The starting design is an 83-residue minibinder that lays its third and fourth helices against a helical face of its target, a lysozyme inhibitor LprI family protein from Methylomonas.

Target sequence: MVVLQFILVLFSLNAFSNECDELPTGSGIRSDCDAKSSLETAEKELDVAYKKLLEILSKSDSYKKQADDLVESQMTWMKYREQFCSIKADINGGSSSWVASSYTYCKSGMAEQQSKELNNILSNFE

Starting binder: MTLEEDFEEAAKEIRKSDEEEAVELVKDLISYLLKKSKDKETREFLEFVLDSFELLLKDGRDVDDDTIDIYIDFVYEIIKDEN

Predicted complex (target, then binder):
């Protein structure tokens, strides 16, 4: 019991360490780091939702076509997101670092939205 | 030889193969194209298709000829514009 509590405390201290926090607040390098971290988190969540749905559909004889359609749909969405976020970031403008940050945040927001849609579909399967 | 030419030769061999051999050849084709592709977007899509295909195989699901053909078509759609 006591040894387990010490292990949990050590993990908690490490969990509060964030690589972006060492960078200056308000700097372009911090903004880029935060944007990439946001995208990484959103894409991990999207990957979980996508793979969960794909597995359910793939295991079902009734949904075999929908499994293949989901793969194609997700590839189409990935291409759409790249094109849309490039347009949006370029129109917003600014320095090259701000354009890159805007592009990355756009991709992160769209990944969050796609996760919500996939989870809505998953709710039909409980 | 271009990625499209490499793809066409491999696709012909895959379509002649039985389903068990074809599964391994599809994985080999995607892995080969990943090594040859210079475009970041193409590599991202090829990785996505490979991950999706491997997920189908993870539970021992039999992959039939129709699914093989669909994945060959996915790969073609990804690489056709890179050359």
């Amino acid at each position: 019991m006591v040894v387990l509590q010490f292990i949990l405390v050590l993990f908690s201290l490490n969990a509060f360490s964030n690589e972006c926090d060492e960078l200056p607040t308000g700097s372009g390098i911090r903004s880029d780091c935060d944007a990439k971290s946001s995208l990484e988190t959103a894409e991990k969540e999207l990957d979980v939702a996508y793979k969960k749905l794909l597995e359910i559909l793939s295991k079902s004889d009734s949904y075999k076509k929908q499994a293949d359609d989901l793969v194609e749909s997700q590839m189409t969405w990935m291409k759409y997101r790249e094109q849309f976020c490039s347009i949006k970031a370029d129109i917003n403008g600014g320095s090259s670092s701000w354009v890159a940050s805007s592009y990355t945040y756009c991709k992160s927001g769209m990944a969050e939205q796609q996760s919500k849609e996939l989870n809505n579909i998953l709710s039909n399967f409980e | 030889m271009t990625l499209e030419e490499d793809f066409e030769e491999a696709a012909k061999e895959i379509r002649k193969s039985d389903e068990e051999e074809a599964v391994e050849l599809v994985k080999d084709l995607i892995s080969y194209l990943l090594k040859k592709s210079k475009d970041k977007e193409t590599r991202e899509f090829l990785e996505f298709v490979l991950d999706s295909f491997e997920l189908l195989l993870k539970d021992g699901r039999d992959v039939d000829d129709d699914t093989i053909d669909i994945y060959i078509d996915f790969v073609y759609e990804i690489i056709k514009d890179e050359n």

Binder Phe45, Phe48, Val49, Phe74 and Ile78 cover a largely hydrophobic patch built around target Tyr50, Val71, Met75 and Met78. Charged residues line the rim on both partners. All structures and binding effects here are computational predictions that experiments would have to confirm. Each round mutates the parent, meaning the best design so far.

## Round 1: positions 45 and 51

Binder phenylalanine 45 goes to isoleucine and aspartate 51 to phenylalanine. Phe45 rests on target Met75, Met78 and Lys79, while Asp51 only grazes target Lys51.

The pair is predicted to diminish binding, so the parent stays. Ile45 keeps the same neighbors, and Phe51 reaches target Tyr50 and Lys51. Isoleucine's branch near the backbone may fit less well, but either mutation could be responsible.

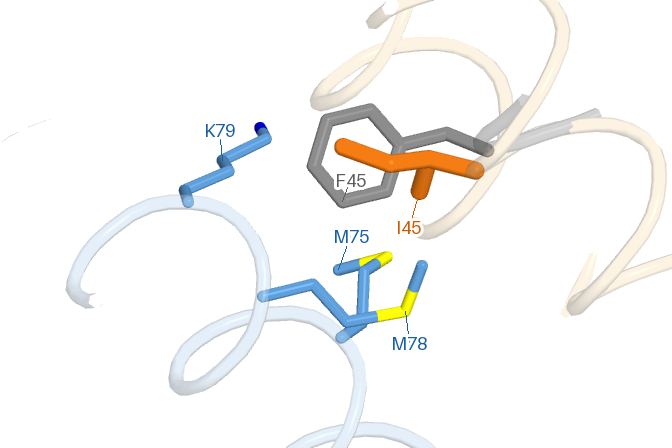
Phenylalanine 45 (gray, old) to isoleucine (orange, new), beside target Met75, Met78 and Lys79 (blue). The close-ups each come from a single predicted structure, whose polar contacts are dashed; the description keeps to bonds found in a majority of the models.

## Round 2: positions 45 and 56

The mutations are phenylalanine 45 to glutamate, over target Met75, Met78 and Lys79, and leucine 56 to phenylalanine, where the leucine brushes target Ser58.

Together they are predicted to be very harmful. Glu45 forms a salt bridge with target Lys79 but leaves both methionines, and Phe56 leans on target Ser58. An exposed charge pair probably cannot repay the lost hydrophobic packing.

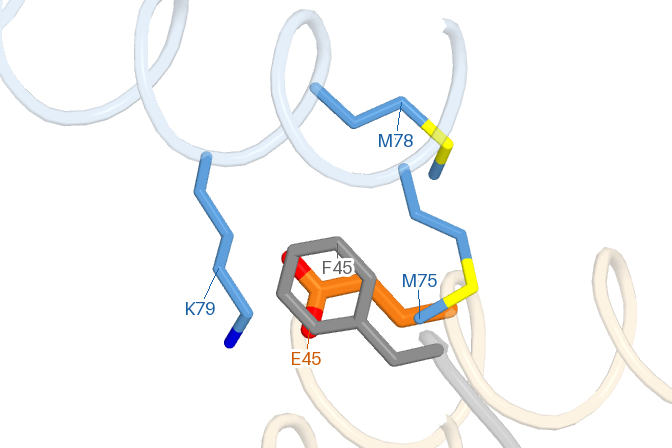
Phenylalanine 45 to glutamate, with target Met75, Met78 and Lys79.

## Round 3: positions 59, 61 and 71

This round changes aspartate 59 to glutamate, arginine 61 to glutamate and tyrosine 71 to aspartate. Asp59 lies by target Glu55 and Lys59, Arg61 hydrogen-bonds to the backbone of target Ser58, and Tyr71 skims target Asp68 and Val71.

Predicted binding diminishes sharply. The hydrogen bond disappears, and the new acids sit near target Glu55, Asp68 and Glu72 respectively, suggesting repulsion along the rim.

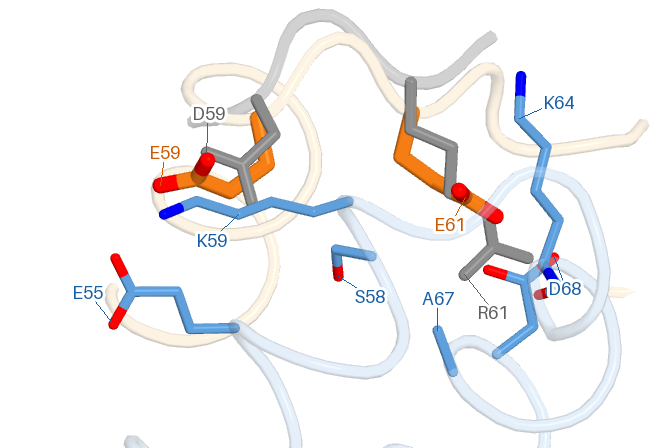
Arginine 61 and aspartate 59 to glutamate near target Glu55, Ser58, Lys64 and Asp68, with the old binder overlaid on the new pose.

## Round 4: position 48

The only mutation is phenylalanine 48 to leucine. The ring sits among target Tyr50, Gln74, Met75 and Met78.

The change is predicted to be very harmful. Leu48 touches the same residues, so the contacts alone do not explain the loss. In this parent, the smaller side chain may fill the site less well.

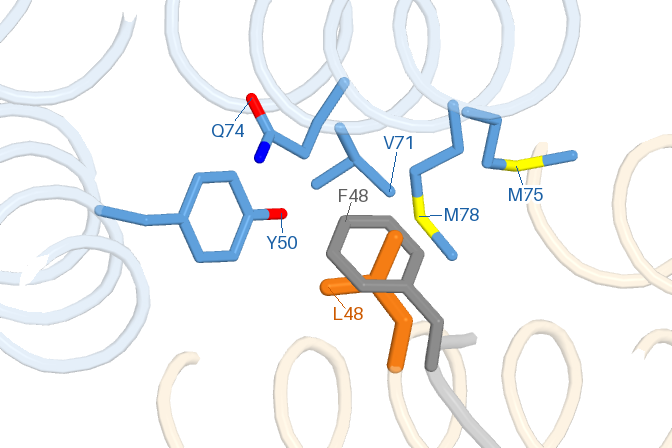
Phenylalanine 48 to leucine, among target Tyr50, Gln74, Met75 and Met78.

## Round 5: position 48

Changing phenylalanine 48 to tyrosine adds a hydroxyl to the ring that meets target Tyr50, Gln74, Met75 and Met78.

This is predicted to diminish binding greatly. Tyr48 loses target Gln74 and Met75, and binder Phe45 also parts from that methionine. The site may have no room or partner for the hydroxyl, forcing the ring to shift.

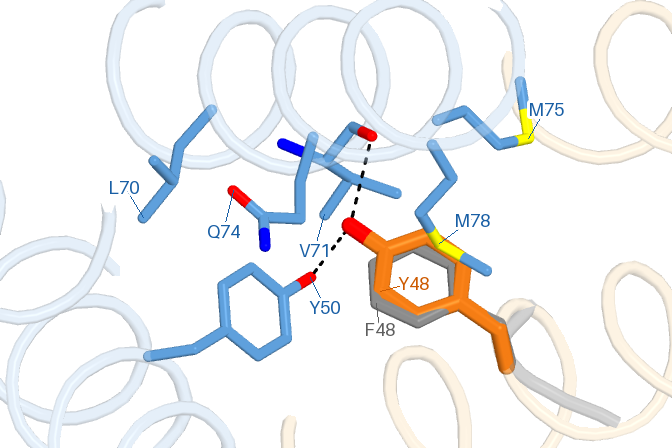
Phenylalanine 48 to tyrosine, with target Tyr50, Gln74, Met75 and Met78.

## Round 6: positions 48, 51 and 64

Phenylalanine 48 goes to serine, aspartate 51 to leucine and aspartate 64 to threonine. Phe48 occupies the hydrophobic patch, Asp51 lightly meets target Lys51, and Asp64 forms a salt bridge with target Lys64.

The combination is predicted to be severely harmful, and the binder cannot be placed reliably. Removing both a large ring and a charge pair is a plausible cause.

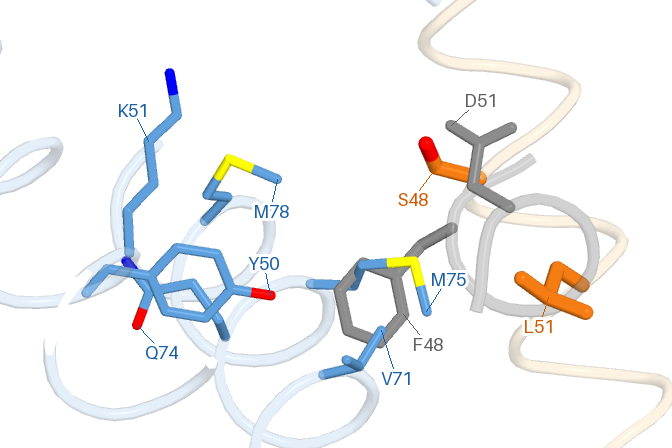
Phenylalanine 48 to serine and aspartate 51 to leucine, near target Tyr50, Lys51 and Met75.

## Round 7: position 74

On the binder's fourth helix, phenylalanine 74 goes to leucine. The ring lies against target Val71, Glu72 and Met75.

The mutation is predicted to boost binding, and this design becomes the parent. Leu74 keeps those partners while its surroundings adjust: binder Phe48 gains target Val71 and binder Thr67 hydrogen-bonds to target Asp68, though binder Phe45 loses target Met75. Less bulk here may let the helices settle more comfortably.

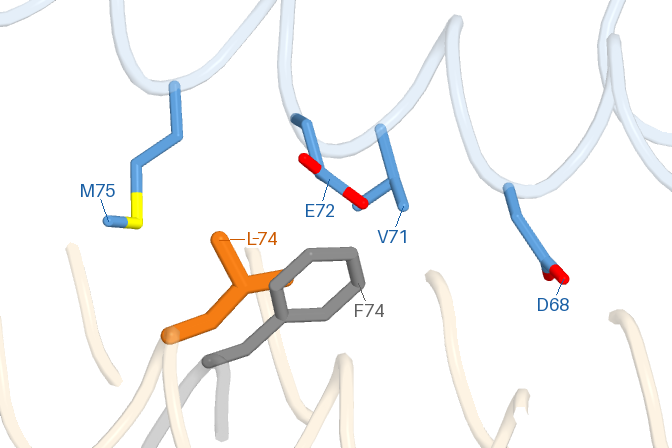
Phenylalanine 74 to leucine, facing target Asp68, Val71, Glu72 and Met75.

## Round 8: positions 48, 61 and 62

The mutations are phenylalanine 48 to histidine, arginine 61 to glutamine and aspartate 62 to asparagine. Phe48 spans the patch, Arg61 hydrogen-bonds to target Ser58, and Asp62 grazes target Lys64.

The set is predicted to diminish binding strongly. His48 retains most of the ring's neighbors but loses target Val71, Gln61 lacks the hydrogen bond, and Asn62 stays peripheral. Histidine may be too polar for this site.

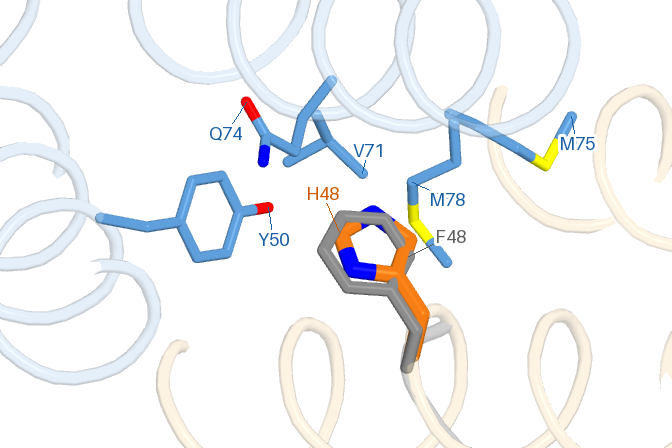
Phenylalanine 48 to histidine, among target Tyr50, Val71, Met75 and Met78.

## Round 9: positions 48, 61 and 67

Here phenylalanine 48 goes to aspartate, arginine 61 to tyrosine and threonine 67 to lysine. Phe48 covers the patch, while Arg61 and Thr67 hydrogen-bond to target Ser58 and Asp68 respectively.

The predicted harm is large, and no dependable binding arrangement emerges. Burying a carboxylate among methionines is probably costly, although the other mutations may contribute.

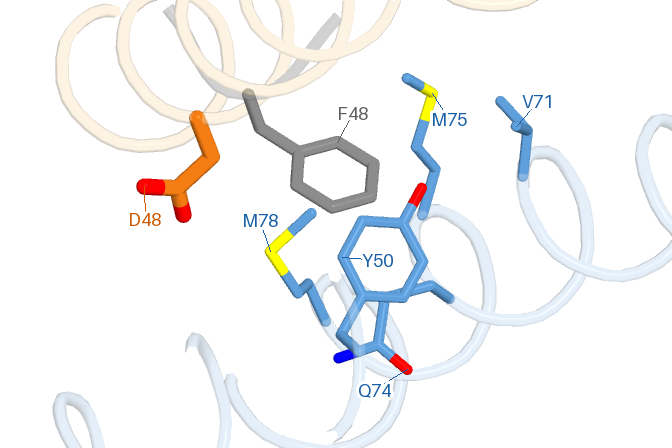
Phenylalanine 48 to aspartate, with target Tyr50, Val71, Met75 and Met78.

## Round 10: positions 52, 56 and 81

Serine 52 goes to valine, leucine 56 to tyrosine and aspartate 81 to leucine. Ser52 hydrogen-bonds to target Tyr50, Leu56 touches target Leu54, and Asp81 pairs with target Lys79.

These changes are predicted to be very harmful, and the binder's placement becomes uncertain. Valine cannot supply serine's side-chain hydrogen bond, leucine cannot form a salt bridge, and tyrosine may crowd the interface. Any of these could matter.

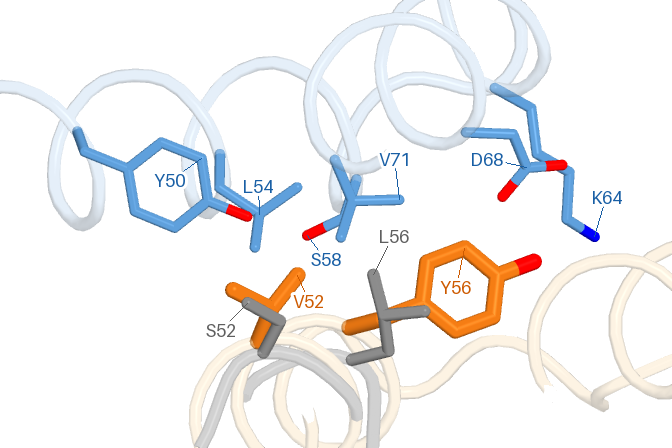
Serine 52 to valine and leucine 56 to tyrosine, overlaid on the parent's pose near target Tyr50, Leu54 and Ser58.

## Round 11: positions 48 and 67

This round combines phenylalanine 48 to leucine, on the patch, with threonine 67 to tyrosine, at the hydrogen bond to target Asp68.

Binding is predicted to diminish steeply. With no trustworthy model of the complex, the reason is unclear, though a smaller side chain at the center and a bulkier one at the rim could both disturb the fit.

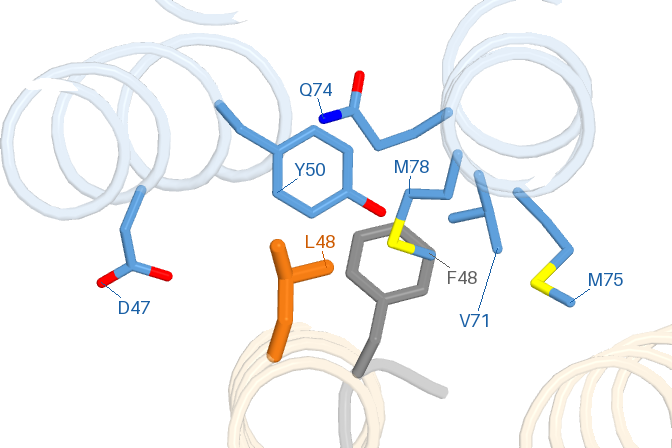
Phenylalanine 48 to leucine, near target Tyr50, Val71, Met75 and Met78.

## Round 12: position 48

Phenylalanine 48 goes to isoleucine. In this parent the ring contacts target Tyr50, Val71, Gln74, Met75 and Met78.

The swap is predicted to be highly harmful. Ile48 holds on to only the methionines, which suggests that reach and shape matter here as well as hydrophobicity.

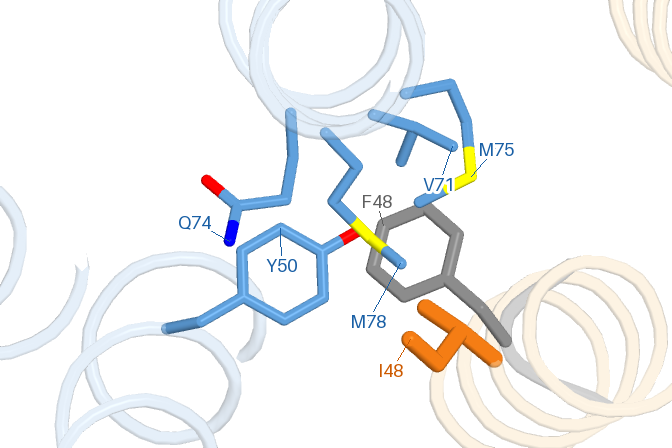
Phenylalanine 48 to isoleucine, with target Tyr50, Val71, Gln74, Met75 and Met78.

## Round 13: position 45

The mutation is phenylalanine 45 to valine, replacing a ring that now rests on target Met78 and Lys79.

It is predicted to diminish binding. Val45 touches target Met75 instead, and binder Thr67 loses its hydrogen bond to target Asp68. A short side chain that branches near the backbone probably covers this surface poorly.

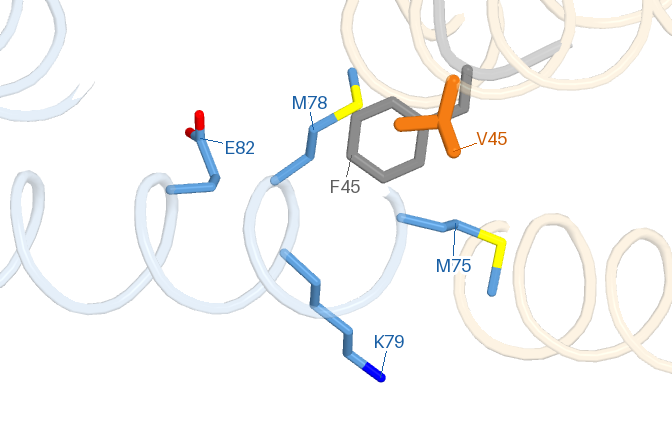
Phenylalanine 45 to valine, beside target Met75, Met78 and Lys79.

## Round 14: positions 45, 56 and 78

Phenylalanine 45 goes to leucine, leucine 56 to isoleucine and isoleucine 78 to alanine. Phe45 lies on target Met78 and Lys79, Leu56 on target Leu54, and Ile78 on target Met75.

The trio is predicted to be helpful, and all three enter the parent. Leu45 spans target Met75, Met78 and Lys79, Ile56 meets target Leu54 and Ser58, and Ala78 scarcely reaches target Met75. Leucine may take over the packing that alanine gives up, but no single mutation can be credited.

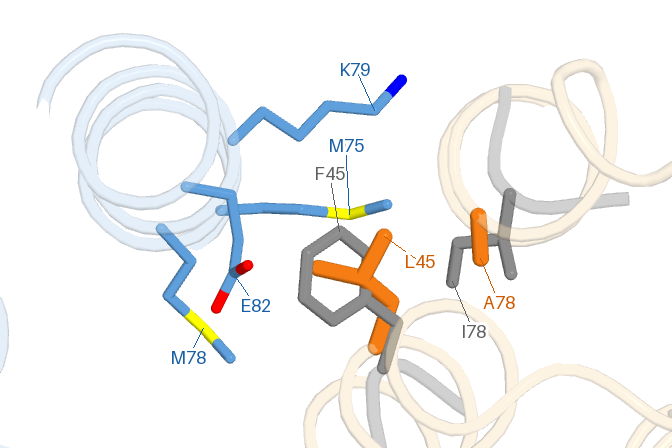
Phenylalanine 45 to leucine and isoleucine 78 to alanine, around target Met75, Met78 and Lys79.

## Round 15: position 66

Binder aspartate 66 goes to histidine. The aspartate has no consistent contact with the target.

The change is predicted to be harmless but brings no gain, so it is not kept. His66 only brushes target Asp68 and is probably too peripheral to matter.

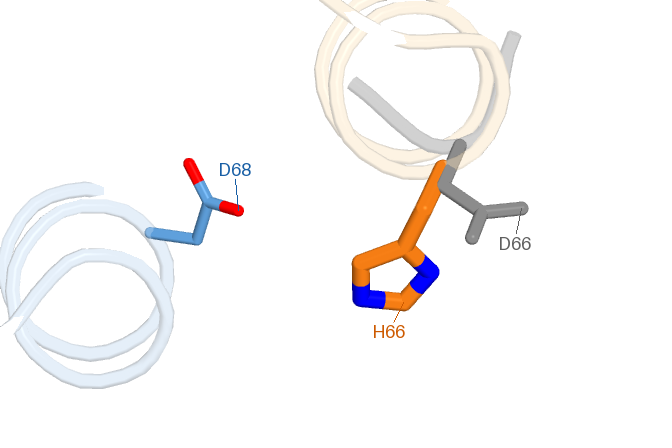
Aspartate 66 to histidine, near target Asp68.

## Round 16: positions 59 and 67

The mutations are aspartate 59 to alanine and threonine 67 to leucine. Asp59 hydrogen-bonds to target Ser58, touches target Lys59 and lies near target Glu55. Thr67 now only skims target Asp68.

The pair is predicted to boost binding, and both are carried forward. Ala59 rests on target Ser58, while Leu67 remains marginal. Relief of repulsion from target Glu55 may outweigh the lost hydrogen bond, though neither mutation is tested alone.

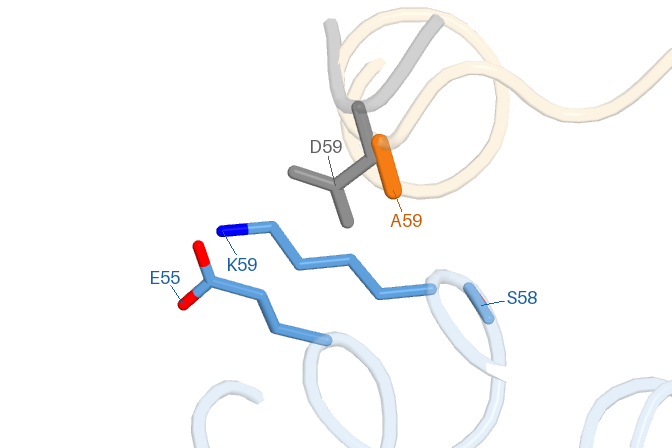
Aspartate 59 to alanine, beside target Glu55, Ser58 and Lys59.

## Round 17: positions 64 and 70

Aspartate 64 goes to glutamate and isoleucine 70 to leucine. Asp64 forms a salt bridge with target Lys64, and Ile70 leans on target Asp68.

Predicted binding is essentially unchanged, and the parent stays. Glu64 loses the salt bridge, while Leu70 adds contact with target Glu72. The effects may cancel, or both may be small.

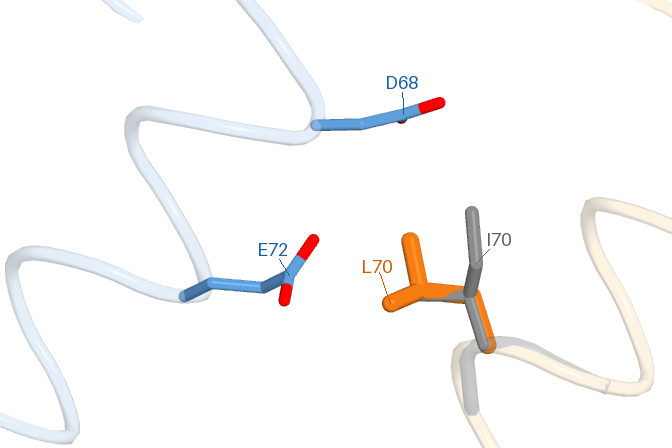
Isoleucine 70 to leucine, with target Asp68 and Glu72.

## Round 18: positions 41, 48 and 70

This round changes glutamate 41 to aspartate, phenylalanine 48 to leucine and isoleucine 70 to valine. Glu41 sits against target Glu82, Phe48 spans the patch, and Ile70 touches target Asp68.

The combination is predicted to be harmless, without displacing the parent. Asp41 stays by target Glu82, and Val70 hardly reaches target Asp68. Leu48 loses target Val71, which binder Leu74 picks up. Such repacking might explain why leucine is tolerated here, unlike in rounds 4 and 11, but the contacts do not settle it.

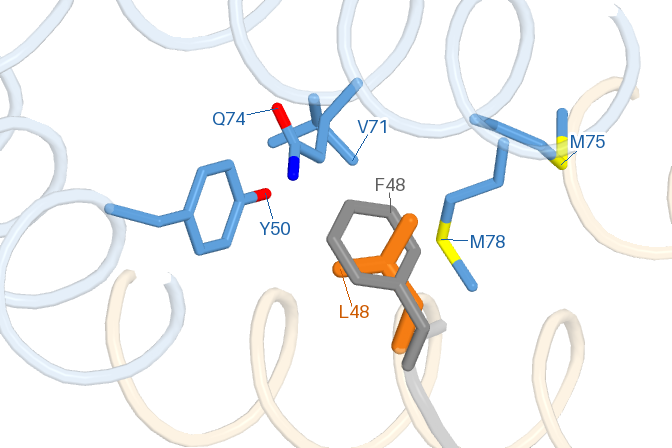
Phenylalanine 48 to leucine, among target Tyr50, Val71, Met75 and Met78.

## What this target favors

The best design comes from round 16 and is predicted to bind far better than the start. It carries phenylalanine 45 to leucine, leucine 56 to isoleucine, aspartate 59 to alanine, threonine 67 to leucine, phenylalanine 74 to leucine and isoleucine 78 to alanine, and its interface is modelled with confidence.

Final binder: MTLEEDFEEAAKEIRKSDEEEAVELVKDLISYLLKKSKDKETRELLEFVLDSFELILKAGRDVDDDLIDIYIDLVYEAIKDEN

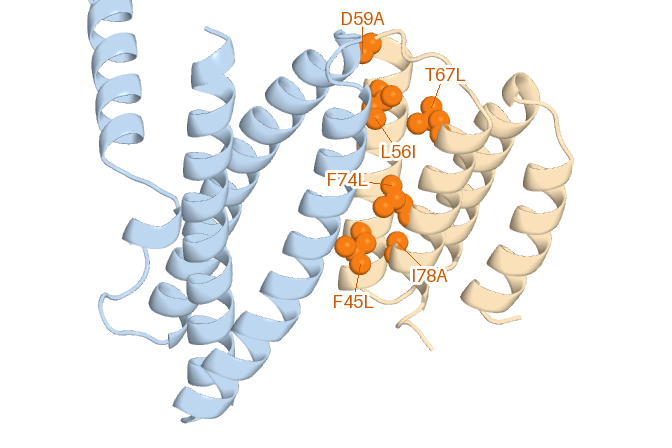
The final complex, with the target pale blue, the binder pale orange and side chains that differ from the start as orange spheres.

The predictions favor a well-fitted hydrophobic center over target Tyr50, Val71, Met75 and Met78. Phenylalanine is the most dependable choice at binder position 48. Tyrosine, isoleucine and every combination placing a polar residue there fare much worse, and leucine is tolerated in only one setting. Yet larger is not always better: leucine outperforms phenylalanine at binder position 74. Leucine also serves at 45, where variants with valine, isoleucine or glutamate lose ground.

Around this center, the favored binder keeps the small Ser52 hydrogen-bonded to target Tyr50, with aliphatic Leu55 and Ile56 against target Leu54. At the rim, binder Asp51, Arg61, Asp64 and Glu77 pair with target Lys51, Asp68, Lys64 and Lys79 respectively, although the value of each salt bridge is not isolated. The predictions lean toward a small, neutral residue at binder position 59. They argue against adding acids near target Glu55, Asp68 and Glu72, and against trading coverage of the methionines for a charge pair.